# Mutations in an antibody Fv modeled against a DUF4926 protein

The target is a DUF4926 domain-containing protein from Pseudomonadota.

Target sequence: MALKFVVCVQKEGLGDFDGDDLTIGRLYEIVEEDAGHGMARVIDDSGEDFLYPTTCFEAVSVSEPTAHRLHEMLALAA

Starting Fv, numbered sequentially along each chain: VH: QVQLQESGPGLVKPSQTLSLTCSFSGFSSSLGMSGAGWIRQPSGKGLEWLAHISRSGSINYNPSLKSRLTISKDTSKNQVSLKITSVTAADTAVYFCARLSSAFLAFSSWGQGTLVTVSS VL: DIQMTQSTSSLSASVGDRVTITCRASQSINNYLNWYQQKPGKAVKLLIYWAEYLKSGVPSRFSGSGSGTDYTLTISSLQQEDFATYFCQQSFNNRITFGQGTKLEIK

A model of the two together, with the target as the first chain:
């Protein structure tokens, strides 16, 4: 399965939550792009995966070697 | 993975202040300490939310207990603390801290709990 | 305050059974509903969040459903390790209430 990434570009549409586990401009690994109801599952700043509106993100295309490097880097940061 | 450990006095006398500390570990240092909350459970009873504090510092208290509660965090020590003033036997419980997910206000990781007994 | 009612406090079942645990809110909570598992001597575990979404690492035999005021947790084929107490919790309006719990016991 190809590794996929997004960048958080805004935190509107989170309802009653303040989105403290997302940081605008930060790169996130996506676990499930279409989790239904306009939601995506991402590994957030906690290191755990949760659902967020897809409108919070923009997709990032990277080469496969870079994707694997990013996966390792984000796992270490988590 | 985030790990949490409660620390408390074990035994507290009535009318005193109960102080609890939750220590976080296992999170990325570049991301900082997450939000947290305190939940208690008297023996044989259900769970009662006490308070939570977000990563950004927003605080919410259980309104039935608000006048007796103070939650705070110390990001330099990776700790969240709770104080409960004027304790009575009704405050005897296991006290849990838990990591709070801000997206759904879900307690995603919990400590093992620490028993606090209020007795003369 | 939003009251959360788990109408069944104790439920007996056998390994392999399909089990349903219910939770009712005193007002609509718009799927801001989480489910937890508690076993003696173990940390409480988040199972389901936002009514229906399985937390990573939770077995697929667990599922959640419901809307408005009525929510359910289902275990499709009960395993020995699933005997525990289950709590629902609402988070609508930045306040938190738990149901009373449903203890699932071996028959």
């Amino acid at each position: 399965m190809a590794l996929k990434f997004v960048v958080c570009v805004q935190k509107e549409g989170l309802g009653d939550f303040d989105g403290d586990d997302l940081t605008i401009g930060r790169l996130y690994e996506i676990v499930e792009e279409d989790a239904g109801h306009g939601m995506a599952r991402v590994i957030d700043d906690s290191g755990e995966d949760f659902l967020y509106p897809t409108t919070c993100f923009e997709a990032v295309s990277v080469s496969e070697p870079t994707a694997h490097r990013l996966h390792e880097m984000l796992a270490l940061a988590a | 993975q985030v790990q949490l450990q409660e620390s408390g006095p074990g035994l507290v006398k009535p009318s005193q202040t109960l102080s609890l500390t939750c220590s976080f570990s296992g999170f990325s240092s570049s991301l900082g300490m997450s939000g947290a909350g305190w939940i208690r459970q008297p023996s044989g009873k259900g769970l009662e939310w006490l308070a939570h504090i977000s990563r950004s510092g927003s605080i919410n208290y259980n309104p039935s207990l608000k006048s007796r509660l103070t939650i705070s965090k110390d990001t330099s020590k990776n700790q969240v603390s709770l104080k409960i003033t004027s304790v009575t036997a009704a405050d005897t419980a296991v006290y849990f801290c838990a990591r709070l997910s801000s997206a759904f206000l879900a307690f995603s990781s919990w400590g093992q709990g620490t028993l606090v007994t209020v007795s003369s | 305050d939003i009251q959360m009612t788990q109408s069944t406090s104790s439920l007996s079942a056998s390994v392999g059974d399909r089990v349903t645990i219910t939770c009712r809110a005193s007002q609509s909570i718009n799927n801001y509903l989480n489910w937890y598992q508690q076993k003696p001597g173990k940390a409480v575990k988040l199972l389901i969040y936002w009514a229906e979404y399985l937390k990573s690492g939770v077995p697929s035999r667990f599922s959640g459903s419901g809307s408005g005021t009525d929510y359910t947790l289902t275990i499709s084929s009960l395993q020995q390790e699933d005997f525990a107490t289950y709590f629902c919790q609402q988070s609508f309006n930045n306040r938190i209430t738990f149901g009373q719990g449903t203890k699932l016991e071996i028959k």

All structures here are computed, so every effect on binding is a prediction rather than a measurement.

## Heavy-chain S101D + light-chain Y32L

With S101D + Y32L, predicted binding is far weaker, and the starting Fv remains the current lead. Originally, heavy-chain S101 in CDR-H3 rests against target F50, and light-chain Y32 in CDR-L1 against target F17. The mutant cannot be placed reliably on the target. Nearby acidic target residues may repel the aspartate, but the two mutations cannot be judged separately.

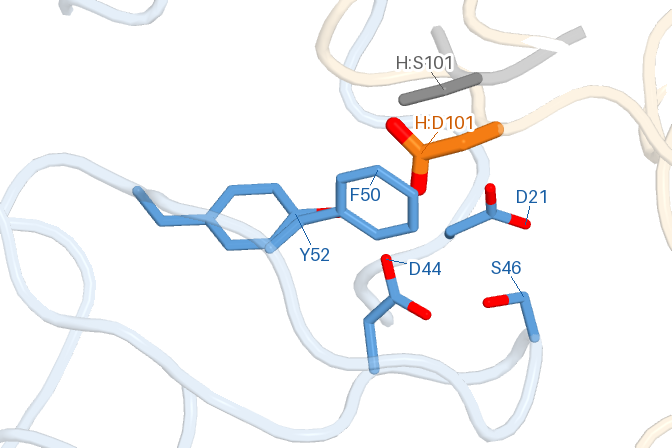
Heavy-chain S101D near target D21, D44 and F50, with the old side chain in gray, the new one in orange and target residues in blue. Throughout, dashed lines are the polar contacts of just the one model drawn; a bond that most other predictions lack is treated as absent in the text.

## Light-chain Y32F

Y32F leaves computed binding about the same and is not kept. Without its hydroxyl, the ring contacts target D16 instead of F17, and heavy-chain R55 gains contact with target D45. The hydroxyl seems dispensable in this pose.

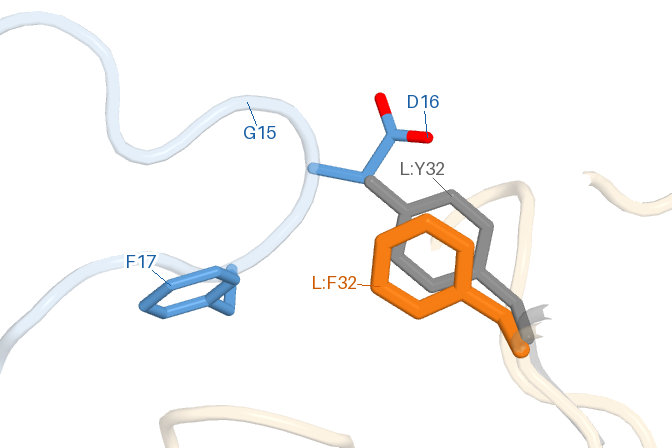
Light-chain Y32F beside target G15, D16 and F17.

## Heavy-chain S34P + S101A

Predicted binding is stronger with S34P + S101A, and this mutant becomes the current lead. Position 34 in CDR-H1 has no consistent target contact as either residue, and A101 meets target F50 as the serine did. Heavy-chain S102 gains contact with target D21, while light-chain Y53 loses a hydrogen bond to target H37. Proline may stiffen its loop, but the contacts do not reveal which mutation helps.

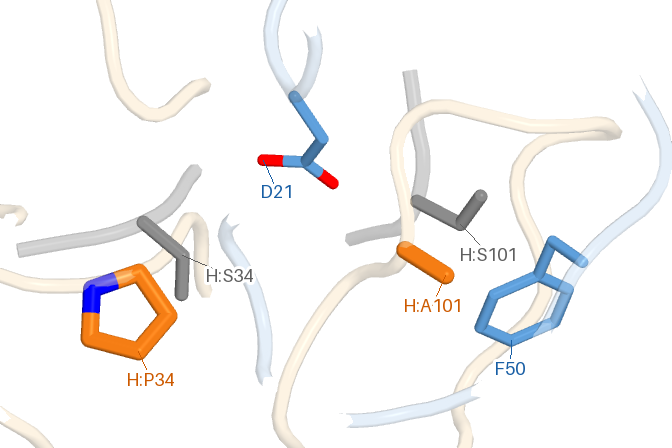
Heavy-chain S34P + S101A with target D21 and F50.

## Light-chain K55R

Computed binding goes up with K55R, which is carried forward. At this CDR-L2 position, lysine and arginine both form a salt bridge with target E48. Heavy-chain F104 gains contact with target M39, although heavy-chain hydrogen bonds to target D20 and S46 disappear. Arginine's broad guanidinium group may pair better with the carboxylate, but the contacts alone do not explain the gain.

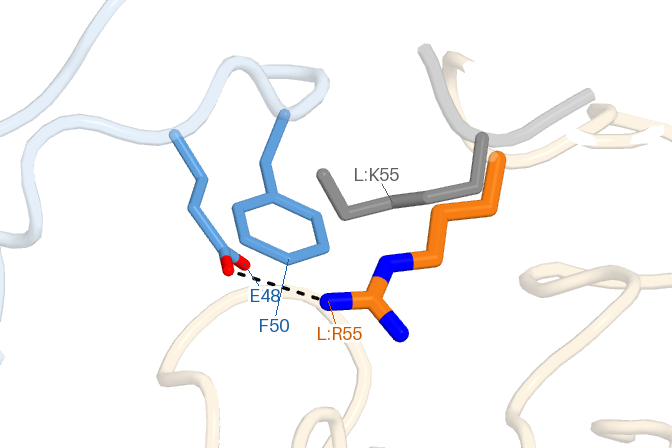
Light-chain K55R beside target E48 and F50.

## Heavy-chain S102K

S102K makes predicted binding weaker and is dropped. In the current lead, this CDR-H3 serine hydrogen-bonds to target Y52 and to the backbone of target D18 and D21. Lysine forms a salt bridge with D18 but gives up those bonds, and heavy-chain H52, S54 and S58 lose contact with target F17. Matching the loop's negative charge apparently does not make up for losing serine's close fit.

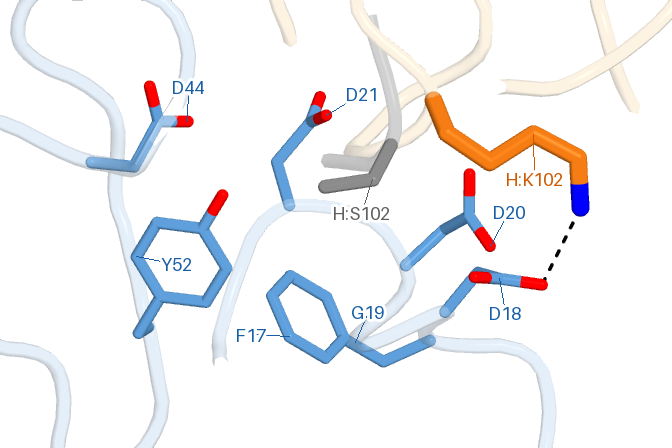
Heavy-chain S102K among target D18, D20, D21 and Y52.

## Heavy-chain S102R

Computed binding goes down sharply with S102R, so serine stays. Arginine lies along target residues D18 through L22 and hydrogen-bonds to target Y52 and the backbone of D18 and G19. The hydrogen bonds to target D21 are gone, however, as is the contact between heavy-chain S58 and target F17. Despite its extensive contacts, arginine may be too bulky for this site.

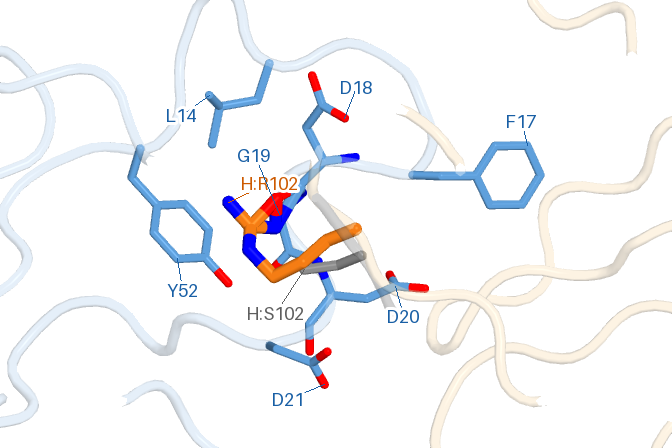
Heavy-chain S102R among target D18, G19, D20, D21 and Y52.

## Heavy-chain R55K

The R55K mutant has weaker predicted binding, leaving the current lead in place. Both residues bond to target D20 through their own backbone in CDR-H2, but only arginine forms a salt bridge with target D21. Lysine's shorter reach may be responsible. New hydrogen bonds from heavy-chain S54 and S56 to target D20 accompany reduced contact with target F17.

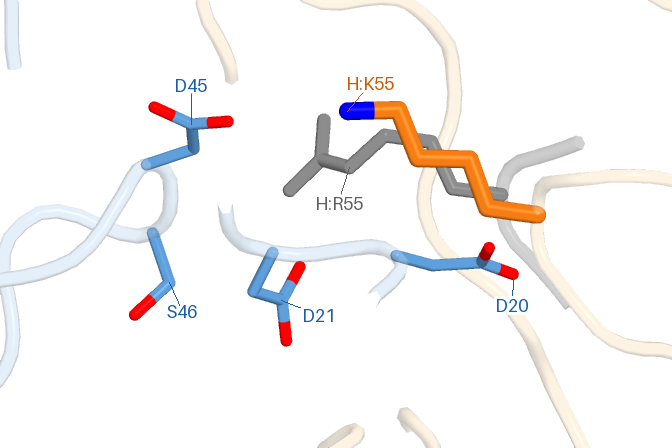
Heavy-chain R55K near target D20, D21 and D45.

## Heavy-chain N60F

With N60F, computed binding goes down, and the mutation is set aside. Phenylalanine at this CDR-H2 position touches target F17, as asparagine already does, while heavy-chain F104 loses contact with target M39. The added ring finds no new partner, though the cause of the decline is unclear.

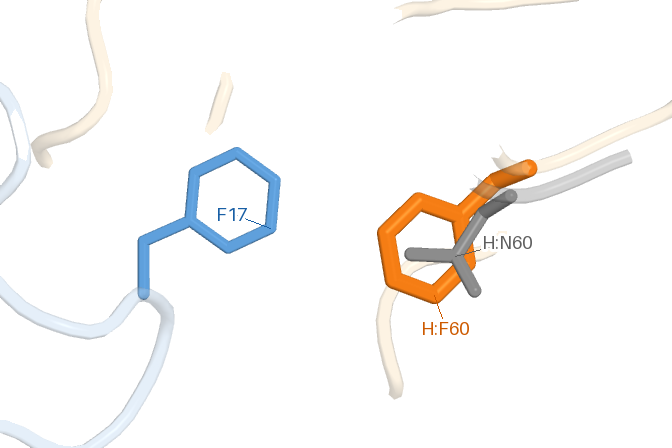
Heavy-chain N60F beside target F17.

## Light-chain I96W

I96W gives stronger predicted binding and joins the current lead. Isoleucine at this CDR-L3 position makes no lasting target contact, whereas tryptophan reaches target F17. The large indole plausibly helps bury that hydrophobic ring.

The Fv also shifts on the target. Heavy-chain L100 gains a backbone-to-backbone hydrogen bond with target D20, heavy-chain S56 bonds to target D18, and heavy-chain S28 settles against target A77. The salt bridge from heavy-chain R55 to target D21 is lost, along with the contact between heavy-chain A101 and target F50, so the gain may reflect the whole rearrangement.

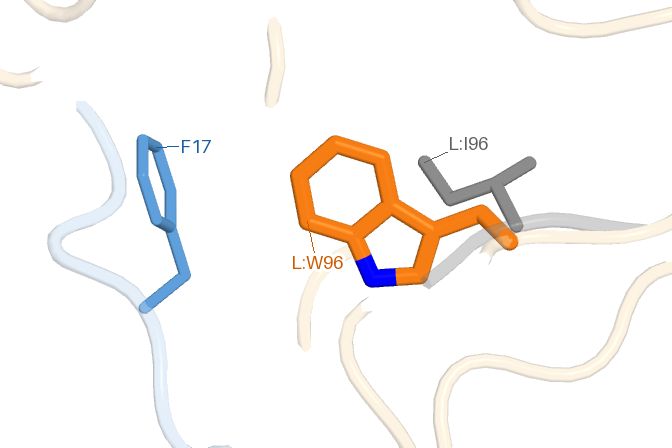
Light-chain I96W beside target F17, with the previous Fv superimposed on the new pose.

## Heavy-chain S30R + F104L

Predicted binding is much weaker for S30R + F104L, and neither is retained. In CDR-H1, S30 only grazes target A77; arginine forms a salt bridge with target D45 but also presses against the positively charged target R26. In CDR-H3, F104 sits against target L14, M39 and P53, whereas leucine merely brushes M39 and L51. Charge repulsion, lost hydrophobic packing or both could account for the drop.

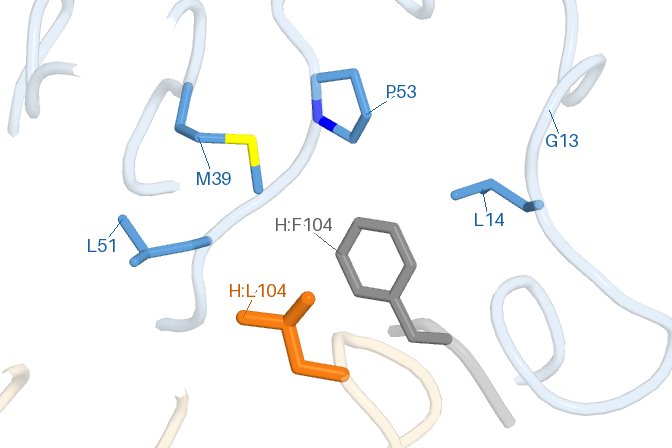
Heavy-chain F104L among target L14, M39, L51 and P53.

## Heavy-chain R55Y + light-chain Y49M

Computed binding goes down steeply with R55Y + Y49M, and the current lead stands. Before mutation, heavy-chain R55 hydrogen-bonds with target D20, while the light-chain framework residue Y49 lies against target F50 and L51 and bonds to the L51 backbone. The mutant has no dependable modeled pose, so the loss cannot be traced to either site.

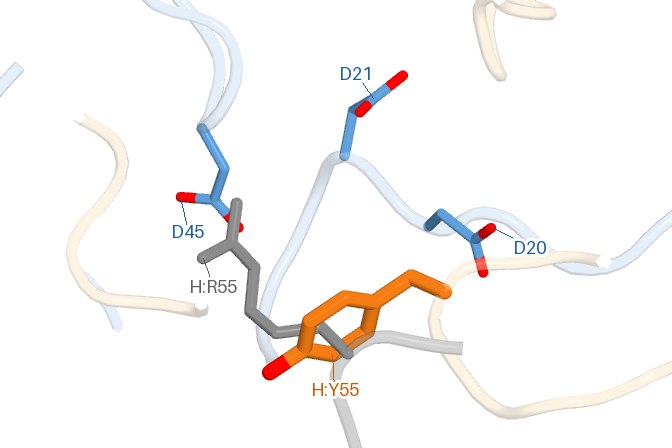
Heavy-chain R55Y near target D20, D21 and D45.

## Light-chain Y49E

Y49E makes predicted binding far weaker and is discarded. Glutamate forms a salt bridge with target R41 but loses tyrosine's contacts with target F50 and L51. The pose moves, and heavy-chain L100 loses its hold on target F17 and D20. This hydrophobic patch appears to suit an aromatic ring much better than a charge, even one with a partner.

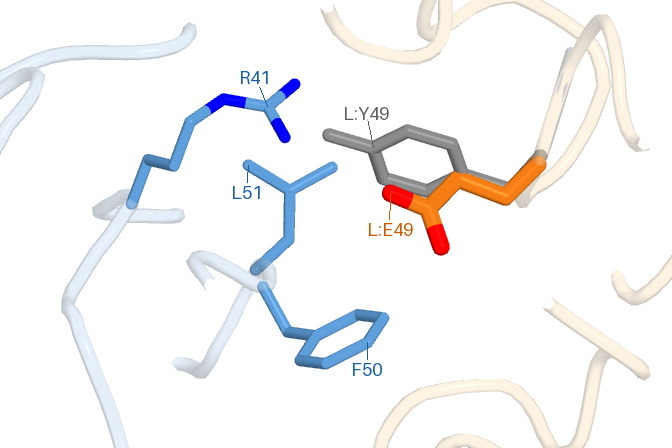
Light-chain Y49E with target R41, F50 and L51, the previous Fv overlaid on the new pose.

## Heavy-chain S102H

For S102H, computed binding goes down by a wide margin, and serine is again retained. In the current lead, serine hydrogen-bonds along the target backbone from G19 to L22. Histidine touches target L14 and D21 and bonds to D21 through its own backbone, but lacks that network. Together with the lysine and arginine mutants, this suggests that the target loop favors a small polar side chain.

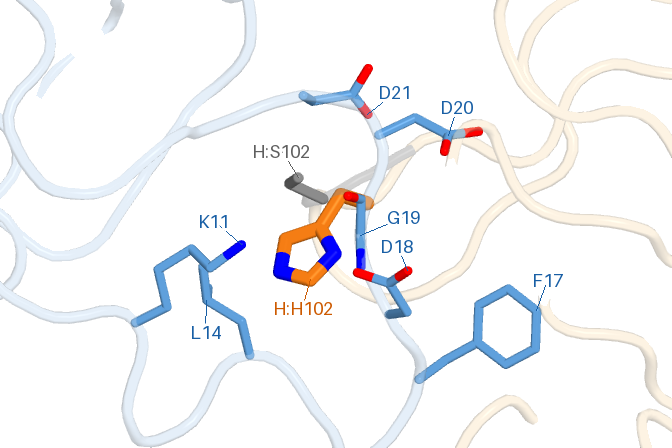
Heavy-chain S102H among target L14, G19, D20 and D21.

## Heavy-chain A101S + light-chain Y32F

Predicted binding is stronger with A101S + Y32F, and both enter the current lead. The restored heavy-chain S101, like alanine, only skims target G19, D20 and D21, and now also D44 and Y52. Light-chain F32 trades tyrosine's contact and hydrogen bond with target G13 for packing against L14 and G15. Heavy-chain S102 gains hydrogen bonds to target K11 and D20 while releasing D21.

Y32F made little difference earlier, so the shifted pose may offer the ring a more hydrophobic setting. Its contribution cannot be separated from that of A101S.

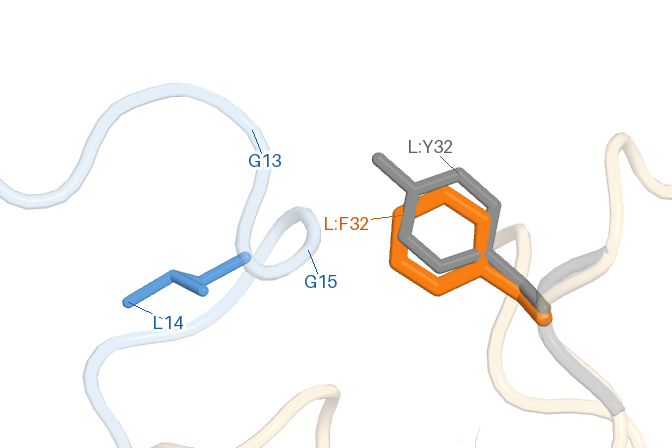
Light-chain Y32F beside target G13, L14 and G15.

## Heavy-chain P34S + light-chain F32Y

With P34S + F32Y, computed binding goes down markedly, so neither reversion is kept. Heavy-chain P34 lightly touches target D20, and light-chain F32 meets target L14 and G15; neither replacement holds a stable target contact. Heavy-chain hydrogen bonds to target K11, D18 and D20 are also lost. Proline may support the loop's shape while phenylalanine supplies packing, but their shares are unresolved.

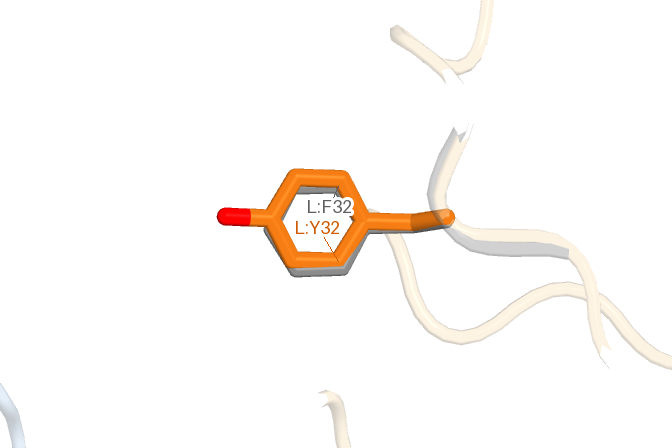
Light-chain F32Y, with the previous Fv overlaid on the new pose and no target residue close enough to draw.

## Heavy-chain G35H + light-chain F32S

The G35H + F32S mutant shows far weaker predicted binding and is not adopted. In CDR-H1, glycine's backbone hydrogen bond to target D20 gives way to a histidine bond to target D18. Light-chain S32 bonds to target D16 instead of covering L14 and G15. The pose shifts, and heavy-chain S28 detaches from target A77. Crowding by histidine or removal of the ring could each outweigh the new polar contacts.

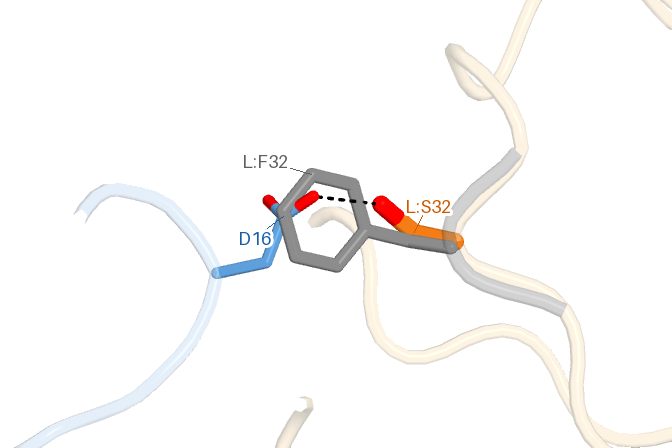
Light-chain F32S near target D16, with the previous Fv superimposed on the new pose.

## Heavy-chain N60Y

Computed binding goes down with N60Y, and asparagine stays. Tyrosine keeps the contact with target F17 and adds a hydrogen bond to the backbone of target D18, but heavy-chain H52, S54 and S58 all lose contact with F17. As with phenylalanine, a large ring here may disturb packing elsewhere.

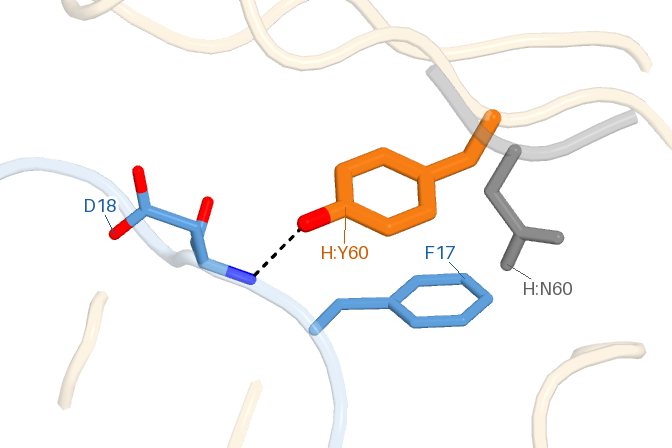
Heavy-chain N60Y beside target F17 and D18.

## Heavy-chain S34P with light-chain Y32F + K55R + I96W

The best design overall carries these mutations, with heavy-chain position 101 back at its original serine. Its predicted binding is far stronger than that of the starting Fv, and its interface is modeled with confidence.

Final Fv: VH: QVQLQESGPGLVKPSQTLSLTCSFSGFSSSLGMPGAGWIRQPSGKGLEWLAHISRSGSINYNPSLKSRLTISKDTSKNQVSLKITSVTAADTAVYFCARLSSAFLAFSSWGQGTLVTVSS VL: DIQMTQSTSSLSASVGDRVTITCRASQSINNFLNWYQQKPGKAVKLLIYWAEYLRSGVPSRFSGSGSGTDYTLTISSLQQEDFATYFCQQSFNNRWTFGQGTKLEIK

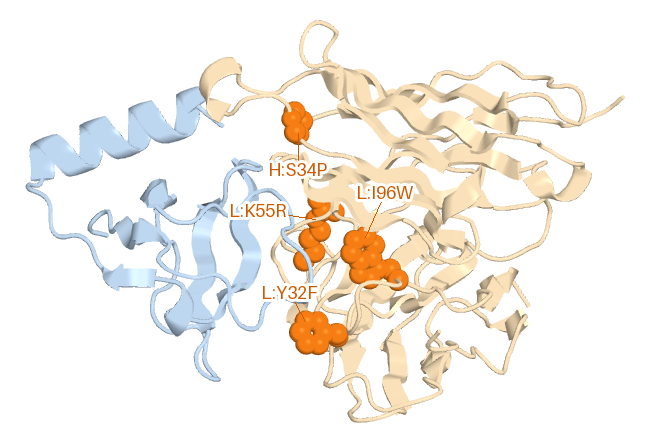
The whole final complex, with the target in pale blue, the Fv in pale orange and side chains that differ from the start as orange spheres.

## What the predictions favor

The predictions favor an Fv that surrounds target F17 and hydrogen-bonds to the acidic loop beside it. Light-chain W96 supplies a large aromatic face, joining heavy-chain H52, S54, S58, N60, L100 and L105 around F17. The backbones of heavy-chain G35, R55 and L100 hold target D20, while the small, polar heavy-chain S102 bonds to the loop's backbone.

Hydrophobic target patches favor aromatic residues: light-chain Y49 against F50 and L51 and, on evidence from paired mutations, heavy-chain F104 and light-chain F32 around L14. Salt bridges link light-chain R55 to target E48 and heavy-chain R99 to target D21, and arginine is favored over lysine at position 55 of both chains. Proline at heavy-chain 34 may help indirectly.

The predictions argue against large side chains at heavy-chain 102, aromatic rings at heavy-chain 60 and glutamate at light-chain 49. On this target, a new salt bridge or hydrogen bond does not appear to repay the loss of a close fit.